The target was the bacterial large ribosomal subunit protein uL23.

Target sequence: MELTHVIKRPLITEKGADLKEKNSVYVFAVDVNANKIEIKRAVEKLFSVTVERVNTVIVAGKQRRLGLRKGLKPDWKKAYVTLKKGTKIQQLEV

Starting antibody Fv, numbered sequentially along its heavy (H:) and light (L:) chains: VH: QVQLVQSGAEVKKPGSSVKVSCKASGGYFFYNNHHWVRQAPGQGLEWIGRIFPFFERINYNQKFKGRATITADKSTSTAYMELSSLRSEDTAVYYCARLQFKPNKTEFYWGQGTLVTVSS VL: QIQLTQSPSSLSASVGDRVTITCSASSSVSYIYWYQQKPGKAPKAWIYYHSYSNSGVPSRFSGSGSGTDYTLTISSLQPEDFATYYCQQNYSGYVTFGGGTKVEIK

Backbone model:
């Protein structure tokens, strides 16, 4: 899978102005078909960091029952990316 | 390697607007910061603002808030800077610059510059 | 907003002289970058993280400093070092440049 198709958007950034290093977990919406190896590789290449661990969750699409509409939002994948201790994704720090 | 190619020189009348483009090739356009800097003749470098498309974040130098508009088009890997209500002191070379983050290095890569001349 | 004040604004020196350019920040910064610009050209990255030389930068250039006070030193000035040098910082998506130091060779 192309790297630019793996990481879709940031969900949570746990950084403030504090520069002290701790184990940082970054949360992204990712392609539902991306596996942990692809996600790790994408984050490392796109942001020039070392990833220690990736955990993923499939988030089920919600069902709507009002009116005449019938449909489900698509399932999507959330990735929890844990960096090597003491590292940050500098592109995402505000 | 990352290359930044800007639109050509422009001559504008006071009160008008100019929109400068910066097409990036190489690198990951959507996942990086795109900056605009200008330099008037004989003067220093002046930062205008930046856009980070992935994070949907735009920051402006306070001096240009209300006159500058920075946008990005992911599909063409092109950043834009529009400056409105032009005055003669807006005559400058306008640079796009990409802030490159690496584990041990952060630096700007610069476009070739776009001369904008504002004359009556 | 952090302000950067460079000193001197210009200087003239002889080949072989030691030249020192200063950059003072209005508040503590993590990193200072230096750029060399020749007339009619875009700036070139010169020193990053206040002390590391970019590829192709002669060894006579060195950067140092911490906190609010930073320097760029040319140990033995050469004719090709004629240029304007800028310091720069970035913080949380905001960028500031120093006013520049023009170096003239005599």

All structures and binding outcomes here were computed predictions, not laboratory measurements.

## Variant 1: H:F52H

The first variant was H:F52H, and the predicted call was much weaker binding than the starting design. In CDR-H2, H:F52 had rested against target Q91 and L92. With histidine there, the binder could not be placed reliably on the target. The smaller, more polar ring was probably a poor partner for leucine. The starting design stayed on as the template, the best design so far.

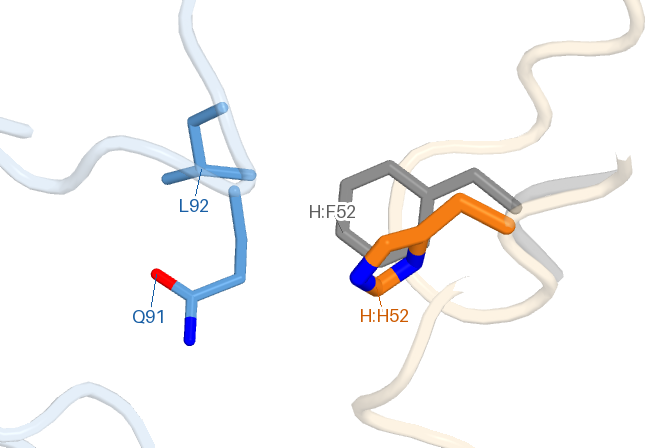
H:F52H laid onto the template's pose, with the old side chain gray, the new one orange, and target Q91 and L92 blue. These views use one predicted model apiece and draw its polar contacts as dashes; the text follows the consensus of the predictions, so the two can differ.

## Variant 2: H:F101H

Next came H:F101H, and predicted affinity was roughly maintained. This CDR-H3 phenylalanine had touched target Q90 and Q91, while histidine kept only Q90. A polar ring plausibly sat more comfortably beside glutamines than beside the leucine that H:F52 met. The template was unchanged.

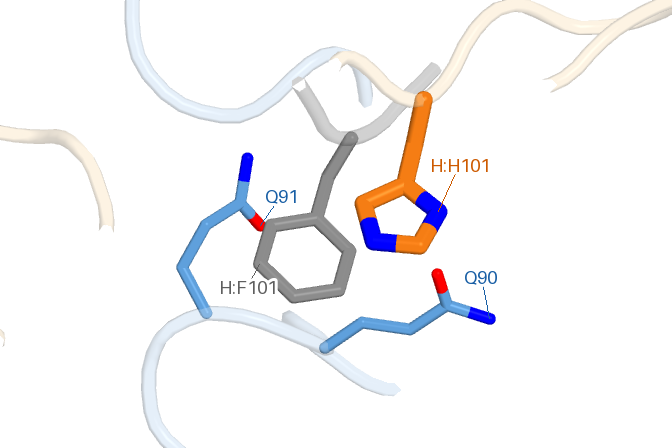
H:F101H beside target Q90 and Q91.

## Variant 3: H:Y28E + H:F30M + L:S30I

With H:Y28E + H:F30M + L:S30I, modelled affinity fell sharply. In CDR-H1, H:Y28 had lain against target T4, K45 and L46, and H:F30 had only grazed target K8. L:S30, in CDR-L1, had no consistent contact. No dependable binding pose emerged. Trading the tyrosine ring for a charged side chain was the likeliest cause, though this variant could not separate the three mutations.

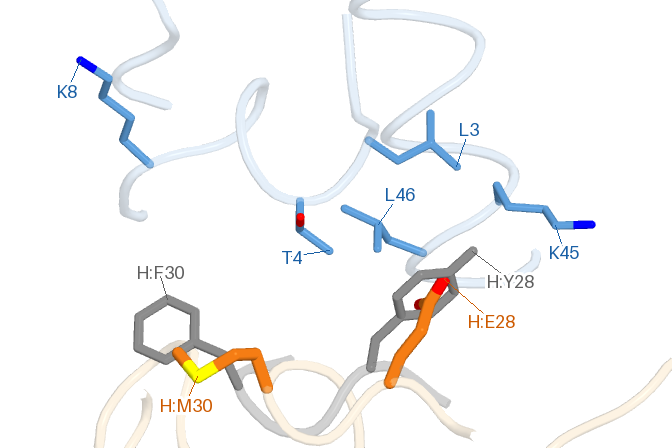
H:Y28E + H:F30M laid onto the template's pose, near target T4, K8, K45 and L46.

## Variant 4: H:Y28A + H:Y31F + L:S30Y

For H:Y28A + H:Y31F + L:S30Y, predicted affinity dropped far below the template's. H:Y31 had hydrogen-bonded to the backbone of target T4 and I7 while nestling against target T4, L46 and F47. Phenylalanine removed its hydroxyl, alanine removed the H:Y28 ring, and L:S30Y added bulk where there had been no steady contact. The binder's placement became uncertain, and either CDR-H1 loss could have been responsible.

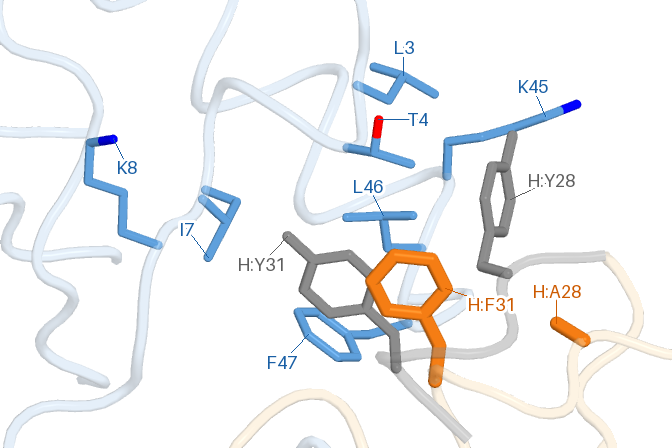
H:Y28A + H:Y31F with target T4, I7, K45, L46 and F47.

## Variant 5: H:N32R

Here is what H:N32R did: it raised predicted affinity. The CDR-H1 asparagine had only brushed target Q91, whereas the longer arginine donated a hydrogen bond to the backbone of target L46.

Elsewhere, H:R50 gained a hydrogen bond to the backbone of target Q91, H:F52 met target F47, and H:F55 met target F28, while H:Y31 lost its bond to target I7. The benefit may have come from both the new anchor and this wider settling. The variant became the template.

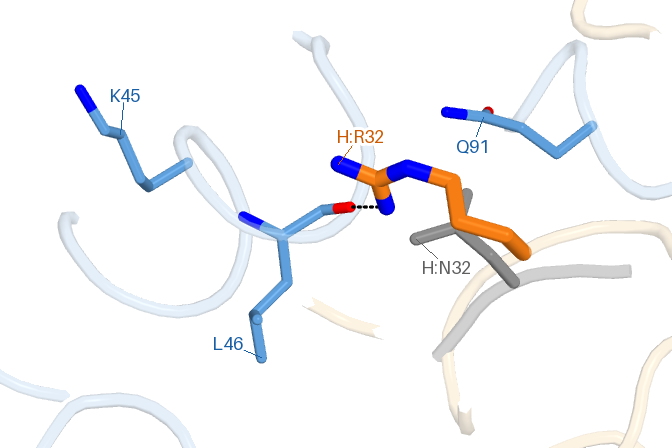
H:N32R with target K45, L46 and Q91.

## Variant 6: H:Y28H + H:F54T + L:G93W

Following H:Y28H + H:F54T + L:G93W, computed affinity decreased steeply from the new template's. H:F54, in CDR-H2, had sat in a largely nonpolar patch formed by target I7, R9, P10, F28 and F47. H:Y28 had touched target T4 and L46, and L:G93, in CDR-L3, had shared a backbone hydrogen bond with target E93. The variant had no convincing pose. Shrinking two aromatics and replacing a flexible glycine with tryptophan could each have contributed.

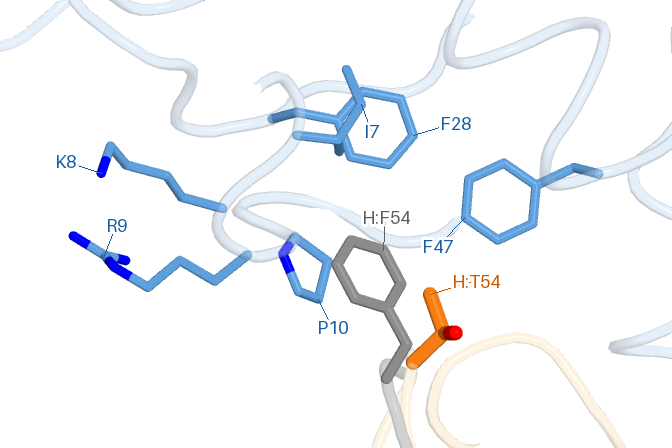
H:F54T laid onto the template's pose, among target I7, R9, P10, F28 and F47.

## Variant 7: H:F101W

The predicted call on H:F101W was little change in binding. In the current template, H:F101 leaned on target V94, and tryptophan met target Q91 instead. Hydrogen bonds from H:R50 to the backbone of target V94 and from L:G93 to that of target E93 disappeared. The new packing may have offset those losses, but the mutation was not kept.

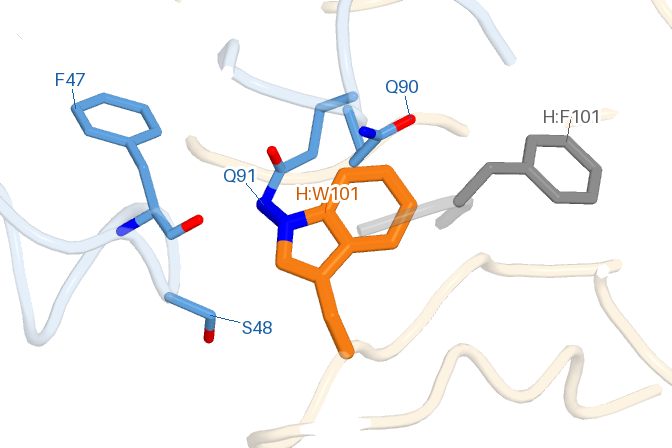
H:F101W near target F47, S48, Q90 and Q91, with the template laid onto the variant's pose.

## Variant 8: L:G93S

Next was L:G93S, and expected affinity held about steady. Serine preserved glycine's hydrogen bond with target E93. That bond joined backbone to backbone, which probably explained why a small side chain made so little difference. The template retained glycine.

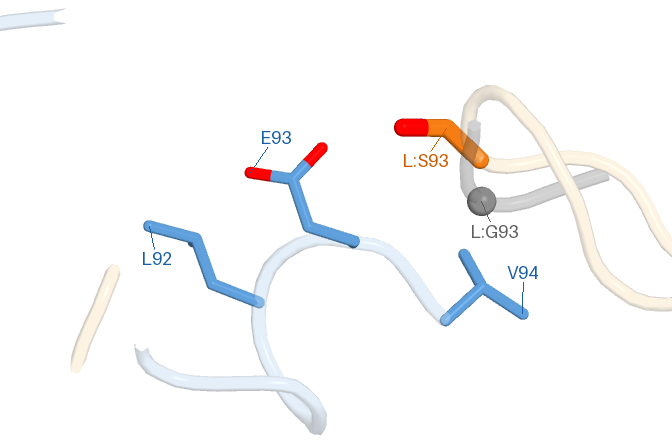
L:G93S beside target L92, E93 and V94.

## Variant 9: L:S92R

With L:S92R, predicted affinity stayed about where it was. The CDR-L3 serine had made a backbone hydrogen bond with target E93. Arginine lay against that residue instead, and brought its positive charge near the similarly charged target K15. H:R50, H:F101 and L:N90 also lost contacts with target V94. These mostly unfavorable changes did not explain the level result, and the template stood.

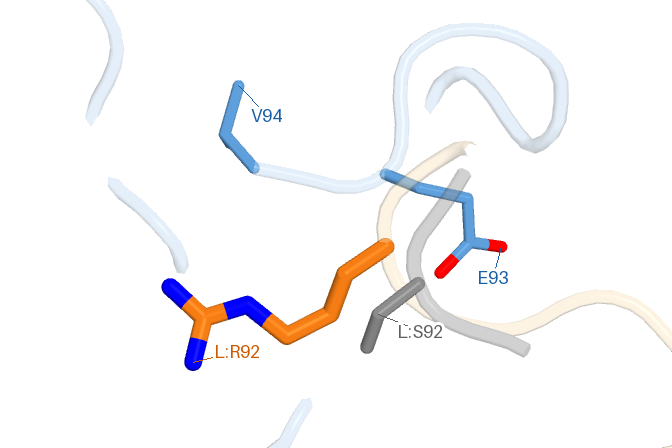
L:S92R beside target E93 and V94.

## Variant 10: H:Y28N

For H:Y28N, modelled affinity fell far below the template's. Tyrosine had covered target T4 and L46, and with asparagine no reliable complex emerged. This time H:Y28 changed alone, so its replacement was enough to do the damage. A short polar amide probably could not supply the ring's broad packing surface.

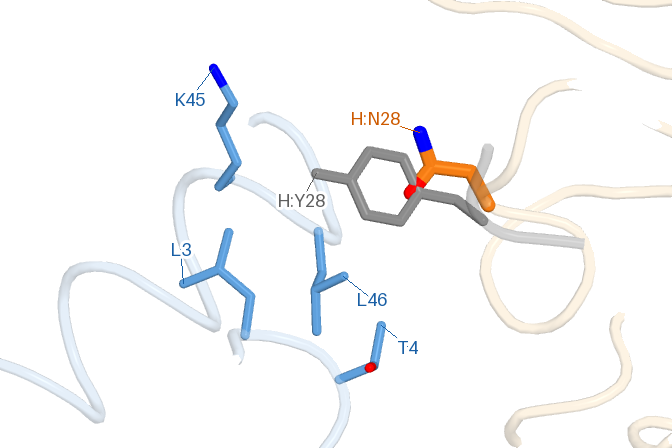
H:Y28N laid onto the template's pose, near target L3, T4, K45 and L46.

## Variant 11: H:N33F

H:N33F lowered the binder's predicted affinity drastically. This CDR-H1 asparagine had touched target Q91 and hydrogen-bonded to the backbone of target Q91 and V94. Phenylalanine left the binding pose unresolved. Its ring could not form those bonds and may also have been too bulky for the space.

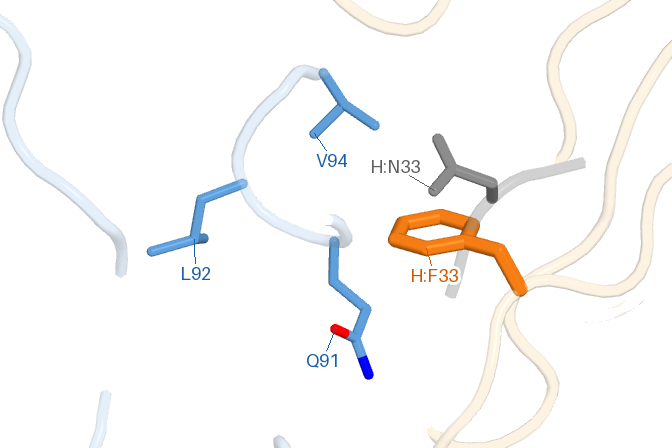
H:N33F with target Q91, L92 and V94.

## Variant 12: H:Y31R

After H:Y31R, expected affinity decreased greatly relative to the template. Tyrosine had combined a hydrogen bond to the backbone of target T4 with packing against target T4, L46 and F47. The arginine variant could not be positioned with confidence. Although arginine can donate hydrogen bonds, its flexible, charged side chain likely suited those nonpolar neighbors poorly.

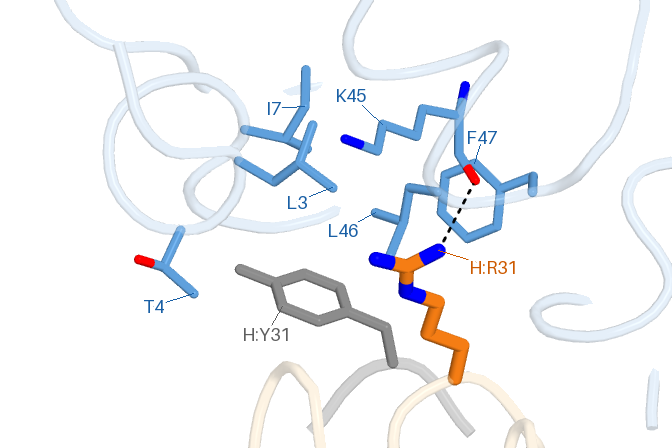
H:Y31R with target T4, I7, L46 and F47.

## Variant 13: H:F54Y

For H:F54Y, the predicted call was much weaker binding. Phenylalanine had fitted among target I7, R9, P10, F28 and F47, and adding a single hydroxyl left no trustworthy pose. That suggested a snug, greasy site with no room, or no hydrogen-bond partner, for a polar group at the ring's tip.

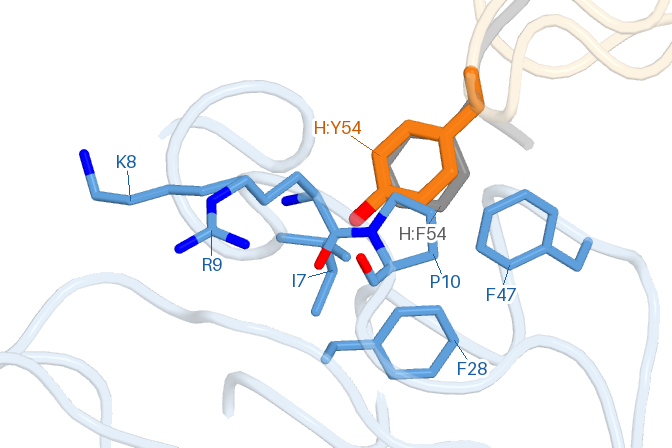
H:F54Y laid onto the template's pose, among target I7, R9, P10, F28 and F47.

## Variant 14: H:Y28R

Then came H:Y28R, and computed affinity worsened severely. Tyrosine's contacts with target T4 and L46 gave way to an uncertain placement. Long arginine did no better than short asparagine, pointing to a need for the ring itself. Repulsion from nearby target K45 might have added to the cost.

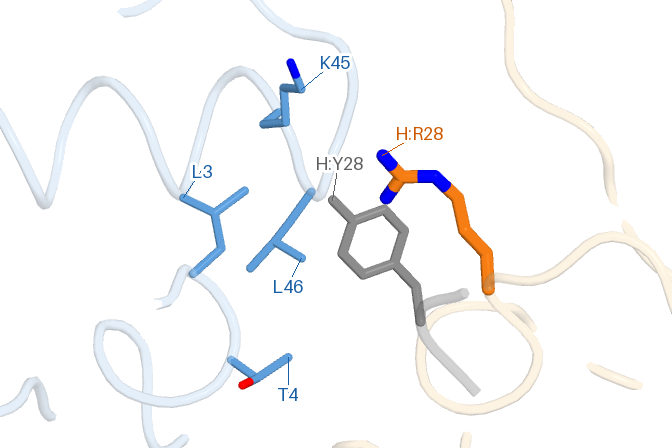
H:Y28R near target L3, T4, K45 and L46.

## Variant 15: H:F54R

With H:F54R, predicted affinity plunged. No well-defined interface replaced the ring's contacts with target I7, R9, P10, F28 and F47. In the old pose, arginine would probably have buried a positive charge among nonpolar residues and close to target R9. Like threonine and tyrosine before it, it brought polarity to a site that appeared to reject it.

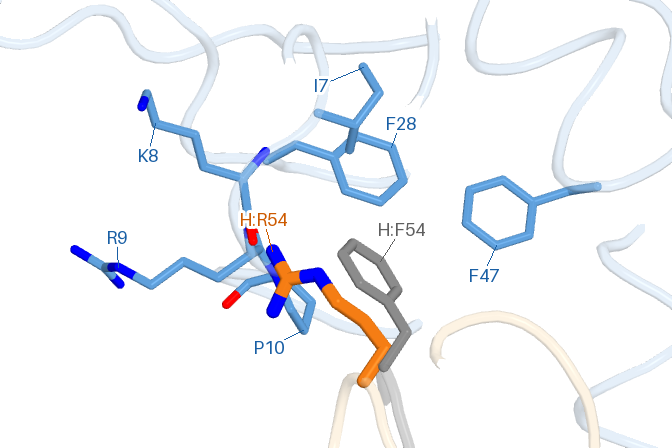
H:F54R laid onto the template's pose, among target I7, R9, P10, F28 and F47.

## Variant 16: H:K102Y

For H:K102Y, modelled affinity rose above the template's. The CDR-H3 lysine had touched and hydrogen-bonded to target S48. Tyrosine gave up that bond but spread across target F47, S48 and Q91. A broad, rigid ring reaching the target's phenylalanine was apparently worth more than a flexible lysine's polar contact. This became the template, with H:N32R still in place.

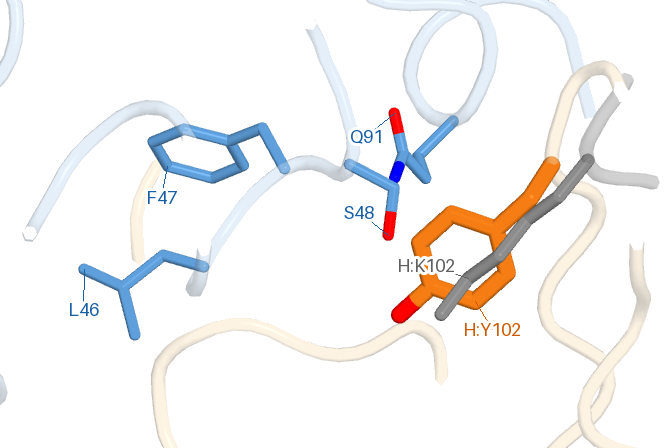
H:K102Y with target L46, F47, S48 and Q91.

## Variant 17: H:F55A + H:F101Y + L:Y94S

Following H:F55A + H:F101Y + L:Y94S, predicted affinity increased over the template's. H:F55, in CDR-H2, had pressed against target P10, F28, F47 and L92, whereas alanine only skimmed P10 and L92. H:F101Y exchanged contact with target V94 for target Q90. In CDR-L3, L:Y94S removed a glancing contact with target V94.

Meanwhile, H:Y31 gained packing against target I7, and H:F54 against target L92. H:Y102 lost target Q91, L:N90 lost target V94, and L:G93 lost its backbone bond with target E93. Removing one ring may have let neighboring H:F54 settle better, but no single mutation could be credited. All three were kept.

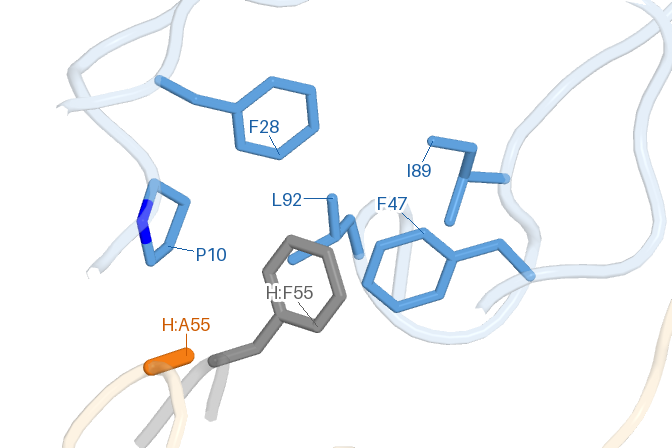
H:F55A with target P10, F28, F47, I89 and L92.

## What the target wants from a binder

Variant 17 was the overall best, carrying H:N32R + H:F55A + H:F101Y + H:K102Y + L:Y94S. It was predicted to bind far better than the starting design, with a confidently modelled interface.

Final sequence: VH: QVQLVQSGAEVKKPGSSVKVSCKASGGYFFYRNHHWVRQAPGQGLEWIGRIFPFAERINYNQKFKGRATITADKSTSTAYMELSSLRSEDTAVYYCARLQYYPNKTEFYWGQGTLVTVSS VL: QIQLTQSPSSLSASVGDRVTITCSASSSVSYIYWYQQKPGKAPKAWIYYHSYSNSGVPSRFSGSGSGTDYTLTISSLQPEDFATYYCQQNYSGSVTFGGGTKVEIK

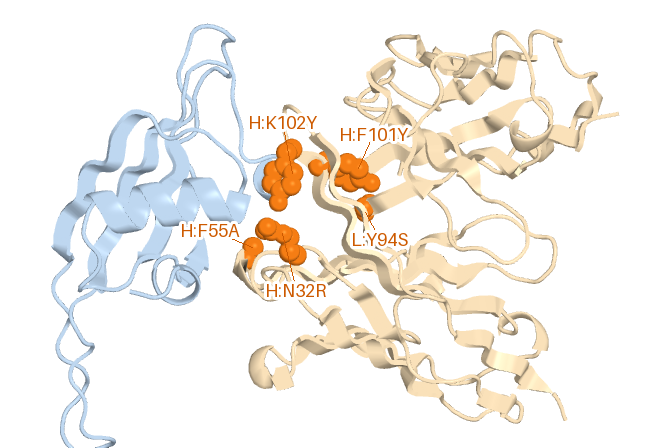
The whole final complex, with the target pale blue, the binder pale orange, and side chains that differ from the start as orange spheres.

The predictions favored an interface carried by heavy-chain aromatics. They called for phenylalanine at H:54, in the patch around target I7, P10, F28 and F47, and at H:52, against target Q91 and L92. Tyrosine was preferred at H:28 and H:31, beside target T4 and L46, and at H:102, against target F47 and S48.

Around those rings, they favored side chains able to hydrogen-bond to the target's backbone: arginine at H:32 and asparagine at H:33. In the final model, H:R57 also bonded to the backbone of target L92 and V94, and H:Q100 to target Q91, though neither was varied. There was more freedom at H:101, which accepted several ring types, and H:55 could shrink to alanine, at least alongside its companion mutations. The light-chain mutations tried alone made little predicted difference.

The changes to avoid, by these predictions, were added polarity at H:52 or H:54, loss of the tyrosine ring at H:28 or H:31, and a bulky nonpolar side chain at H:33.